# A minibinder against a DUF3828 domain-containing protein, change by change

The surface this binder covered, on a DUF3828 domain-containing protein, was built around strands rich in arginine and tyrosine. Beside them lay a loop with exposed hydrophobic side chains and a helix bearing charged ones.

Here is the target's sequence: MKTFSLVALILLLCSCSAPHHDSTQAVKQFYTSWMTTFTNDVNTPDDTTALMQRYVAKEVIHRLALIQSLYEQAIVGADYFMYAQDYAPEWIPQLRVGKAHPFLGGEKVDVLLGTESTPIHLEVYTRWEEGRWKIYRVRDADKGYEQPIYDAGAITQAEAWSAKIATEYEKY

And here is the starting binder, 67 residues long: SEEEGRRMYSAIQKRVAARGDPDSEPAEVFMVNIRIFLERELKAGRPDDEIMAEAEARADAFIRSLQ

Predicted starting complex, target first:
Amino acid sequence: MKTFSLVALILLLCSCSAPHHDSTQAVKQFYTSWMTTFTNDVNTPDDTTALMQRYVAKEVIHRLALIQSLYEQAIVGADYFMYAQDYAPEWIPQLRVGKAHPFLGGEKVDVLLGTESTPIHLEVYTRWEEGRWKIYRVRDADKGYEQPIYDAGAITQAEAWSAKIATEYEKY
Amino acid sequence: SEEEGRRMYSAIQKRVAARGDPDSEPAEVFMVNIRIFLERELKAGRPDDEIMAEAEARADAFIRSLQ
């Protein structure tokens, strides 16, 4: 009897086509590890590269690399994932990751960073990519603000400005 | 609602996939911009048929840009 082929196919389809868990664990692991890279420990740039490859969508990695290569760009004004220019070690034990909610073919996760007195509330957006939950978008929920890494007009304008002023930075 | 947004997103994703490489980075970026557009317009209470018509127009413009 060939019961294996039908039951195995159904189980394989469930395992291959849909994640078994929501993205909350991946988001928590990312933010814990990401904040750790800002300590005065032995973490290196290769550690942040590995973290992004594991937890961040490819288009975010590529867009951040482009934007950060531009002189005087105004698209990413703070760390894209934390929306902060500063970090303190006490943020890690105070990290709170809310429940994941379905959102337009992925998930949206509330993340609380900072301290009780100076909290930072983020909306973190995830999608399933290459067998993992990946972050593809982060928004500051408190300010209703989003660093516009997907705005083609903003990027084109930043590229043009960077090229215009490049001689001030790239001396022969 | 979330359910209506998911249906609109899926319809646009299918439209793009029928005419291009849905796994390409430009297509993935376009679909992120569709998510952002849908989120904004649904929260603003814009009629669903108007949102969907504009999303389709944006998808068609994107597809033309791939030529």

The binder made most of its contacts through its second helix, while its first helix reached toward the loop. Every structure and binding outcome you will meet here was computed, and none was measured. Each trial was built on, and compared with, the best design up to that point, which I'll call the working design.

## Trial 1: Ile36 to Phe

Let's begin on the binder's second helix, where Ile36, which rested against the target's Arg137, became Phe. With this change, the binder was expected to bind much less tightly. No reliable bound arrangement emerged, perhaps because the rigid ring needed more room than the site offered.

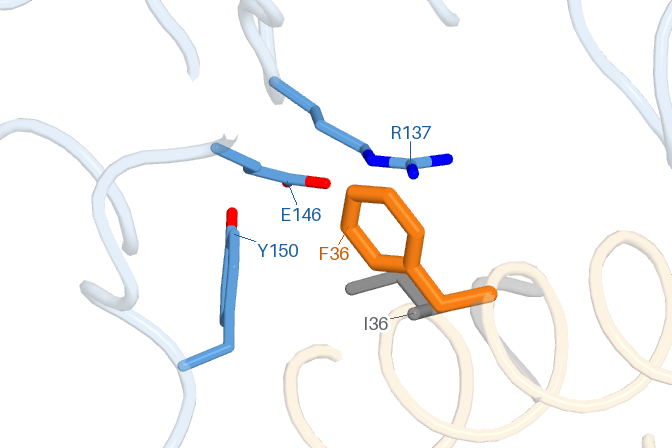
Ile36 to Phe, overlaid on the earlier pose, with the old side chain gray, the new one orange, and target Arg137, Glu146 and Tyr150 blue. These views use one predicted model apiece and draw its polar contacts as dashes; the discussion ignores those that don't recur across predictions.

## Trial 2: Glu39 to Ala

The binder's Glu39 became Ala. On the target, the glutamate had touched Phe103, hydrogen-bonded to Tyr125 and formed salt bridges with Lys108 and Arg137, though it lay near the like charge of Glu123. The predicted effect on binding was strongly unfavorable. The binder's placement became uncertain, plausibly because a methyl group can supply none of those polar interactions.

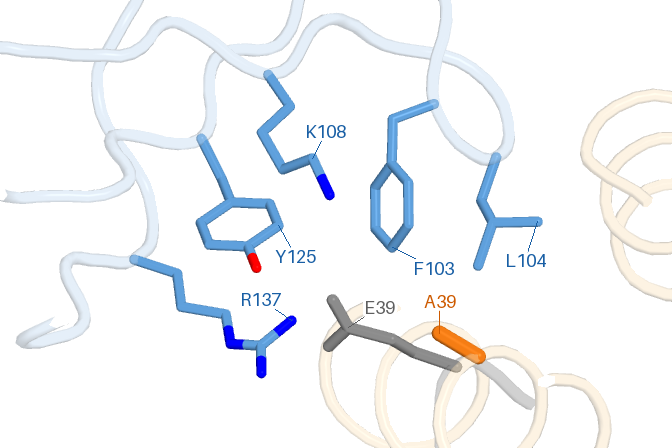
Glu39 to Ala, overlaid on the earlier pose beside target Phe103, Lys108, Tyr125 and Arg137.

## Trial 3: Glu25 to Thr

Thr replaced the binder's Glu25, which had lain against the target's Glu59 and His62 and hydrogen-bonded to the histidine. The computed effect on affinity was severely detrimental. There was no dependable pose to inspect, but threonine may have been too short to reach the histidine.

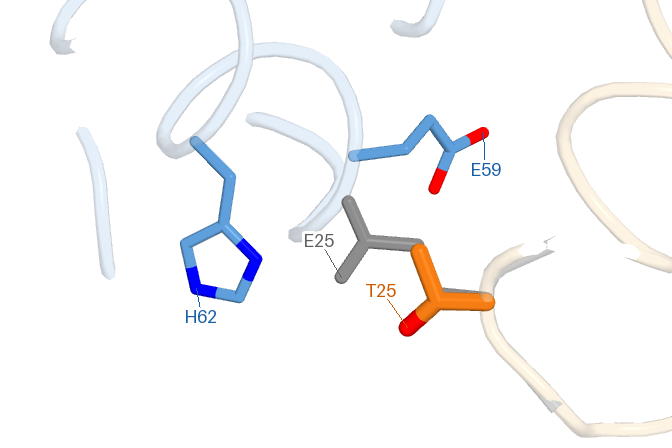
Glu25 to Thr, overlaid on the earlier pose beside target Glu59 and His62.

## Trial 4: Glu39 to Asp

Now take the binder's Glu39, with its links to target Phe103, Lys108, Tyr125 and Arg137, and shorten it to Asp. The prediction was that binding went down. Asp39 kept Phe103 and Arg137 but lost Lys108 and Tyr125. Elsewhere, binder Lys43 gained a salt bridge to target Glu123, while binder Glu25 lost its contacts. Charge alone was apparently insufficient, and reach mattered too.

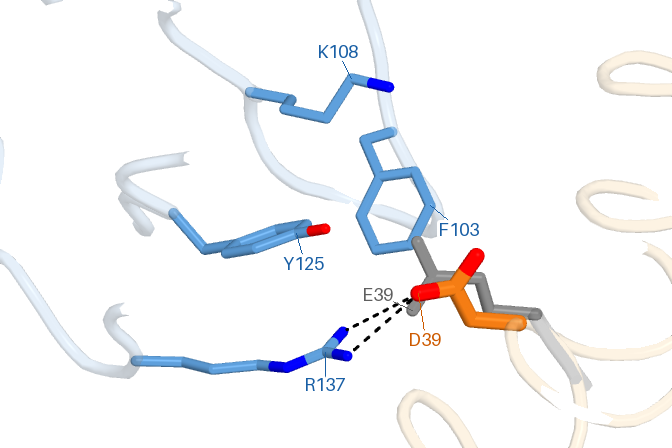
Glu39 to Asp among target Phe103, Lys108, Tyr125 and Arg137.

## Trial 5: Glu2 to Asp

On the binder's first helix, Glu2, which only grazed the target's Pro102, became Asp. This variant was predicted to rank far below the working design. It could not be placed with confidence, and so faint a contact did not explain why.

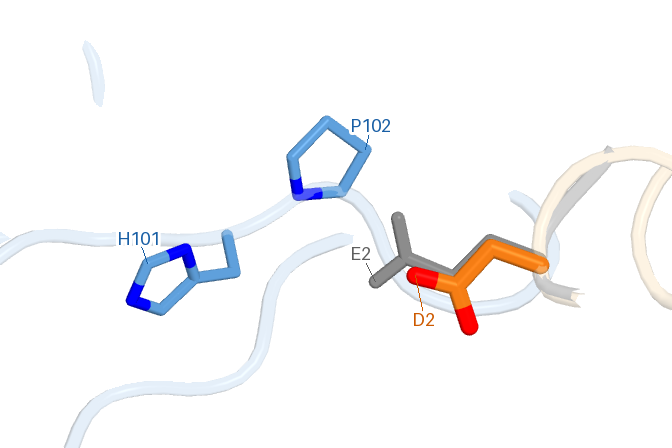
Glu2 to Asp, overlaid on the earlier pose near target His101 and Pro102.

## Trial 6: Arg6 to Gly

One turn along, the binder's Arg6, which brushed target Pro102 and Leu104, became Gly. According to the model, this likely enhanced binding greatly, and the variant became the working design.

Gly6 only skimmed Leu104, but contacts shifted elsewhere. Binder Glu28 settled against target Arg127, and binder Arg35 no longer sat close to that positive charge, although binder Val29 and Asn33 lost contacts with target Tyr150. Removing a long, charged side chain may have let the binder seat differently.

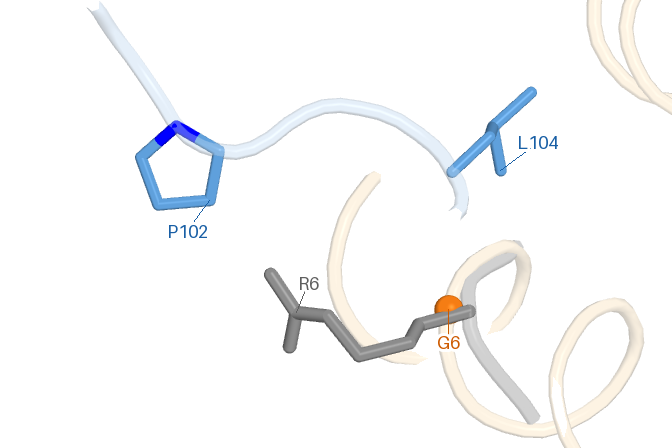
Arg6 to Gly beside target Pro102 and Leu104.

## Trial 7: Glu39 to Ile

In this working design, binder Glu39 touched target Phe103, hydrogen-bonded to Tyr125 and paired with Arg137. With Ile in its place, the binder was expected to bind far less tightly. No trustworthy pose resulted. As with alanine, the likely cost was losing the carboxylate.

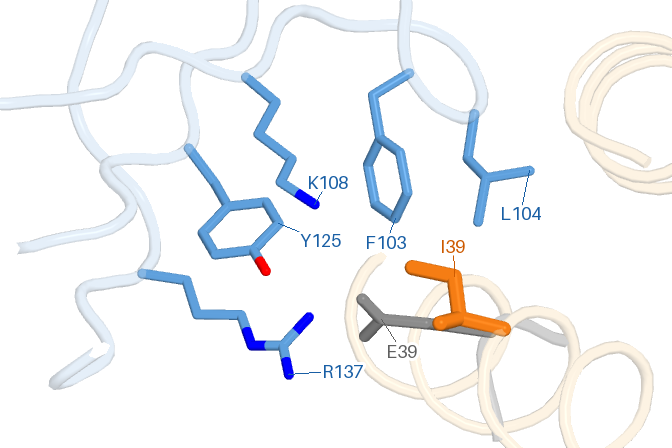
Glu39 to Ile, overlaid on the earlier pose beside target Phe103, Tyr125 and Arg137.

## Trial 8: Ile36 to Trp

The binder's Ile36, now nestled against target Arg137 and Tyr150, became Trp. The modelled effect on binding was very unfavorable. The complex was left poorly defined, which, together with the phenylalanine result, suggested little tolerance for large rings here.

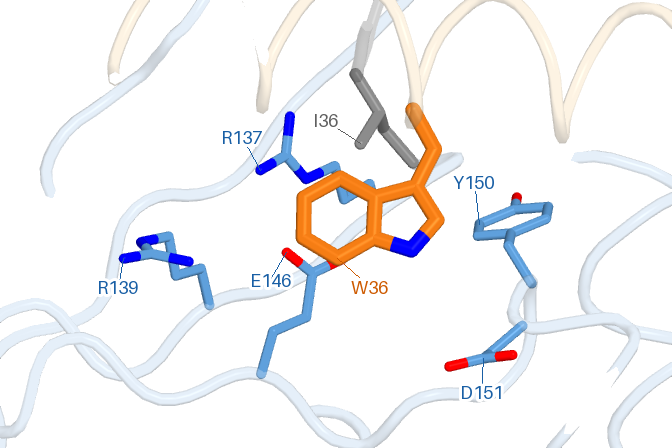
Ile36 to Trp among target Arg137, Arg139, Glu146 and Tyr150.

## Trial 9: Val32 to Thr, Arg35 to Glu and Ile36 to Phe

Here the binder's Val32 became Thr, Arg35 became Glu and Ile36 became Phe. On the target, the valine had touched Tyr136 and Tyr150, and the isoleucine Arg137 and Tyr150. The arginine had touched Leu104 and Tyr136 and hydrogen-bonded to the Leu104 backbone. The expected effect on affinity was heavily detrimental.

Thr32 hydrogen-bonded to target Glu59 and Arg127, Glu35 did so to Tyr136, and Phe36 kept isoleucine's partners. However, binder Asp23 lost a backbone hydrogen bond to target Lys58, and binder Glu25 lost its packing. Phe36 had already fared badly alone, making it a suspect, but this trial could not apportion blame.

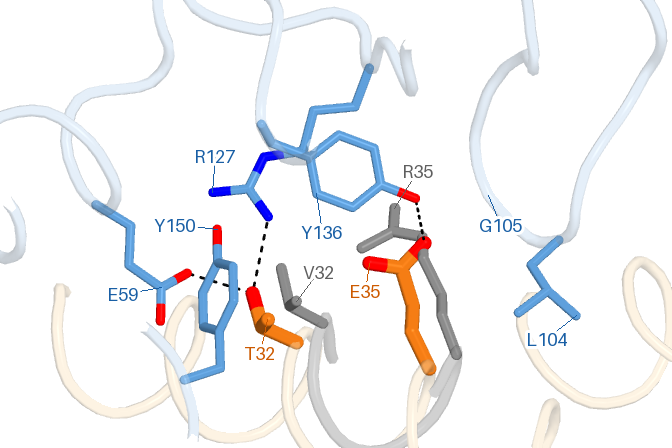
Arg35 to Glu and Val32 to Thr among target Glu59, Leu104, Arg127 and Tyr136.

## Trial 10: Glu2 to Leu

Leu replaced the binder's Glu2, then lightly touching target Pro102 and Phe103. Predicted binding stayed about flat, and the change was not kept. Leu2 leaned on target Phe103 and Leu104, so added hydrophobic contact at this edge apparently bought little.

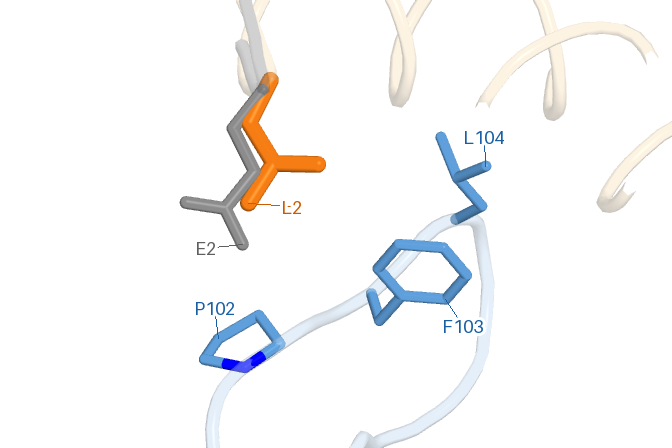
Glu2 to Leu beside target Pro102, Phe103 and Leu104.

## Trial 11: Val32 to Gln

The binder's Val32, tucked against target Tyr136 and Tyr150, became Gln. In predicted binding, this variant ranked far beneath the working design. It found no convincing placement, and a longer, polar side chain probably suited those two rings poorly.

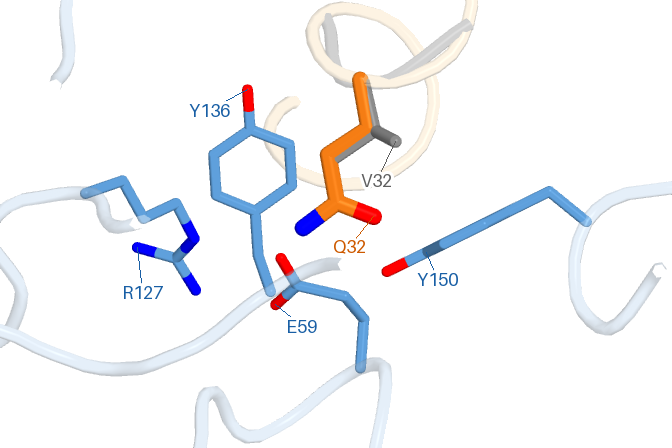
Val32 to Gln, overlaid on the earlier pose near target Glu59, Arg127, Tyr136 and Tyr150.

## Trial 12: Ser24 to Tyr

In the binder's loop before the second helix, Ser24, which scarcely reached target Lys58, became Tyr. By the model's account, this likely diminished binding sharply. The pose became uncertain. Bulk might have disturbed the loop, but the contacts offered no clear explanation.

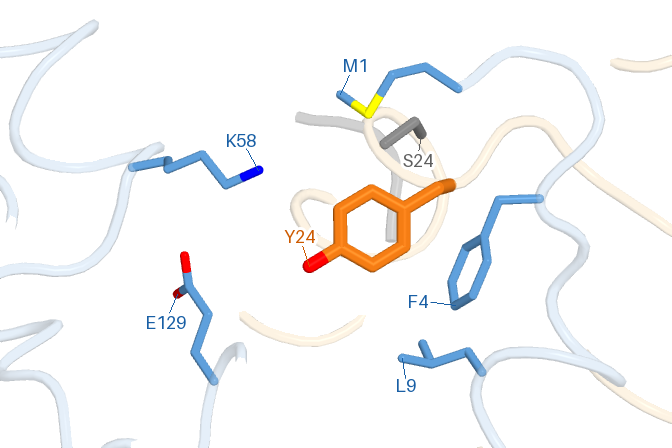
Ser24 to Tyr with target Phe4, Leu9, Lys58 and Glu129.

## Trial 13: Arg35 to Asp

The binder's Arg35, lying against target Leu104 and Tyr136 and hydrogen-bonded to the Leu104 backbone, became Asp. With this charge reversal, the binder was expected to bind more tightly, and the change was carried forward.

Asp35 kept both packing partners, hydrogen-bonded to target Tyr136 and the Gly105 backbone, and formed a salt bridge with Arg137. Binder Glu2, Val32 and Asn33 gained contacts, while Asp23 and Glu28 lost some. A short acid probably suited this positive neighborhood. Recall that glutamate here had made no such salt bridge, though it came with other changes.

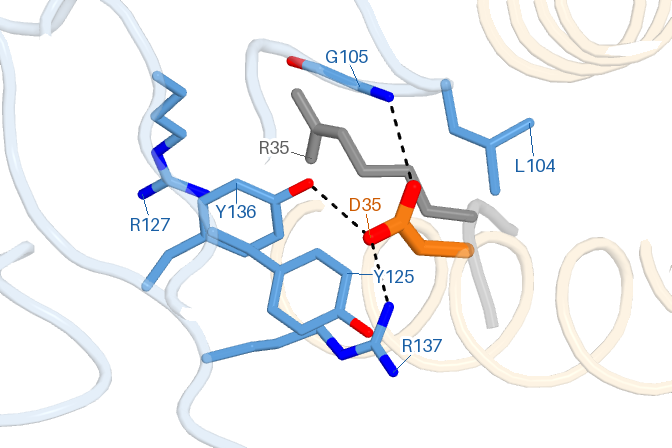
Arg35 to Asp among target Leu104, Gly105, Tyr136 and Arg137.

## Trial 14: Glu2 to Val, Glu25 to Asn and Val29 to Met

The binder's Glu2 became Val, Glu25 became Asn and Val29 became Met. On the target, the first had touched Phe103, the second Glu59 and His62, and the third Arg63 and Tyr150. The computed effect on affinity was sharply detrimental.

Val2 and Asn25 made only glancing contacts, Met29 retained just Arg63, and binder Asp35 lost its hydrogen bond to target Gly105. Losing the bond to His62 may have contributed, consistent with the threonine trial, though the changes were not separated.

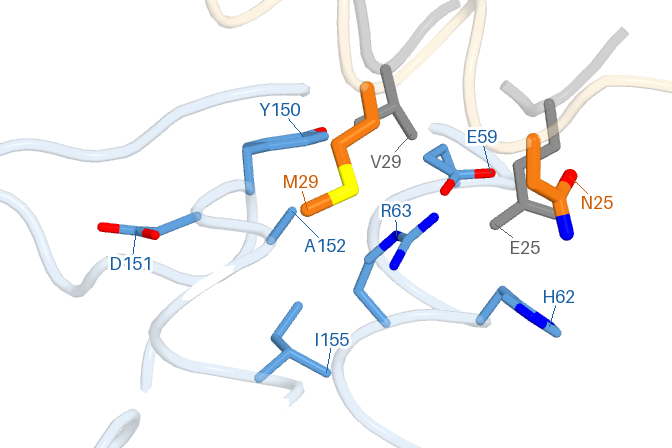
Val29 to Met and Glu25 to Asn near target Glu59, His62, Arg63 and Tyr150.

## Trial 15: Glu25 to Leu, Val32 to Leu and Ile36 to Leu

Leucine replaced the binder's Glu25, Val32 and Ile36. The glutamate had engaged target Glu59 and His62, while the other two together covered Tyr136, Arg137 and Tyr150. Predicted binding fell steeply. No reliable complex emerged, so a lost hydrogen bond and altered side-chain shapes both remained possible causes.

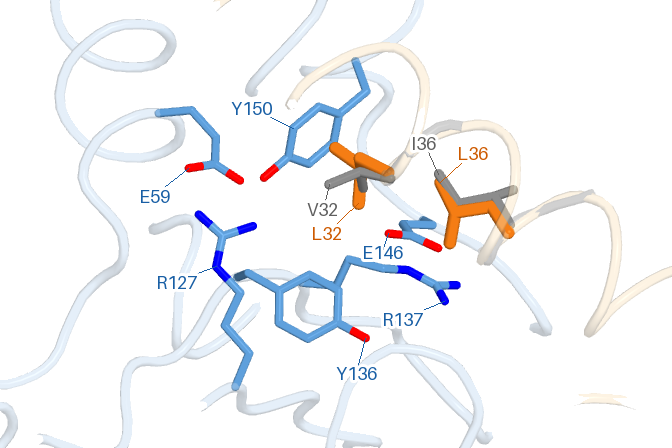
Val32 to Leu and Ile36 to Leu, overlaid on the earlier pose beside target Tyr136, Arg137 and Tyr150.

## Trial 16: Arg19 to Ala, Glu28 to Gln and Asn33 to Gln

The binder's Arg19, which had no lasting target contact, became Ala, while Glu28 and Asn33 both became Gln. Glu28 had paired with target Arg127 but sat near the acidic Glu59. Asn33 had touched target Tyr150 and hydrogen-bonded to its backbone. The prediction was that binding went up, and all three changes were kept.

Ala19 still had no steady partner, Gln28 only brushed Glu59 and Arg127, and Gln33 preserved the backbone bond. Relief of repulsion may have outweighed the lost salt bridge, but no single change could be credited.

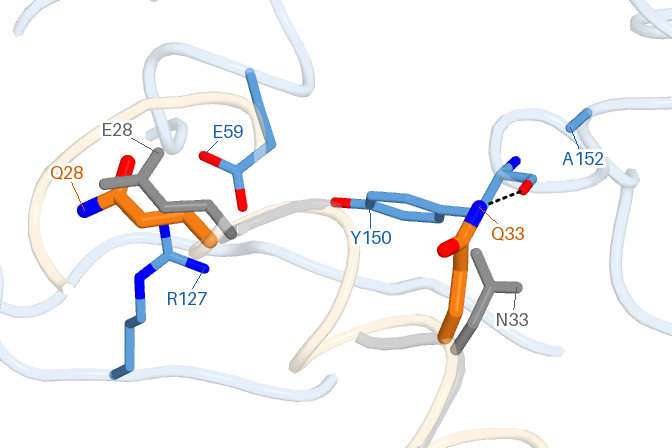
Glu28 to Gln and Asn33 to Gln near target Glu59, Arg127, Tyr150 and Ala152.

## The final design and what this target wants

The best design in the series carried Arg6 to Gly, Arg19 to Ala, Glu28 to Gln, Asn33 to Gln and Arg35 to Asp. It ranked far above the start in predicted binding, with a confidently modelled interface.

Here is its sequence: SEEEGGRMYSAIQKRVAAAGDPDSEPAQVFMVQIDIFLERELKAGRPDDEIMAEAEARADAFIRSLQ

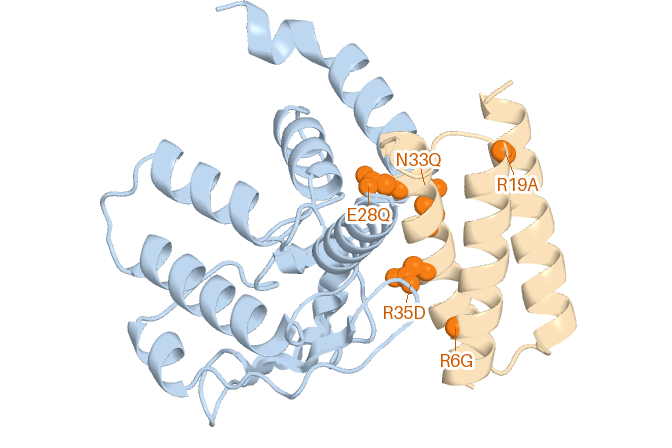
The whole final complex, with the target pale blue, the binder pale orange and side chains that differ from the start as orange spheres.

So what should you take away? The predictions favored a binder helix with compact hydrophobic residues, Val32 and Ile36, against the target's Tyr136, Arg137 and Tyr150. Around them they favored acids of particular lengths: Glu25 reaching target His62, Asp35 meeting target Gly105, Tyr136 and Arg137, and Glu39 spanning target Lys108, Tyr125 and Arg137. They also preferred glycine to arginine at binder position 6 and, as a group, Ala19, Gln28 and Gln33.

On the binder, they argued against aromatic rings at 36, glutamine at 32, and shortening or removing the acids at 25 and 39. Even the margins called for care, since Asp2 and Tyr24 each carried a large predicted cost at positions that had hardly touched the target.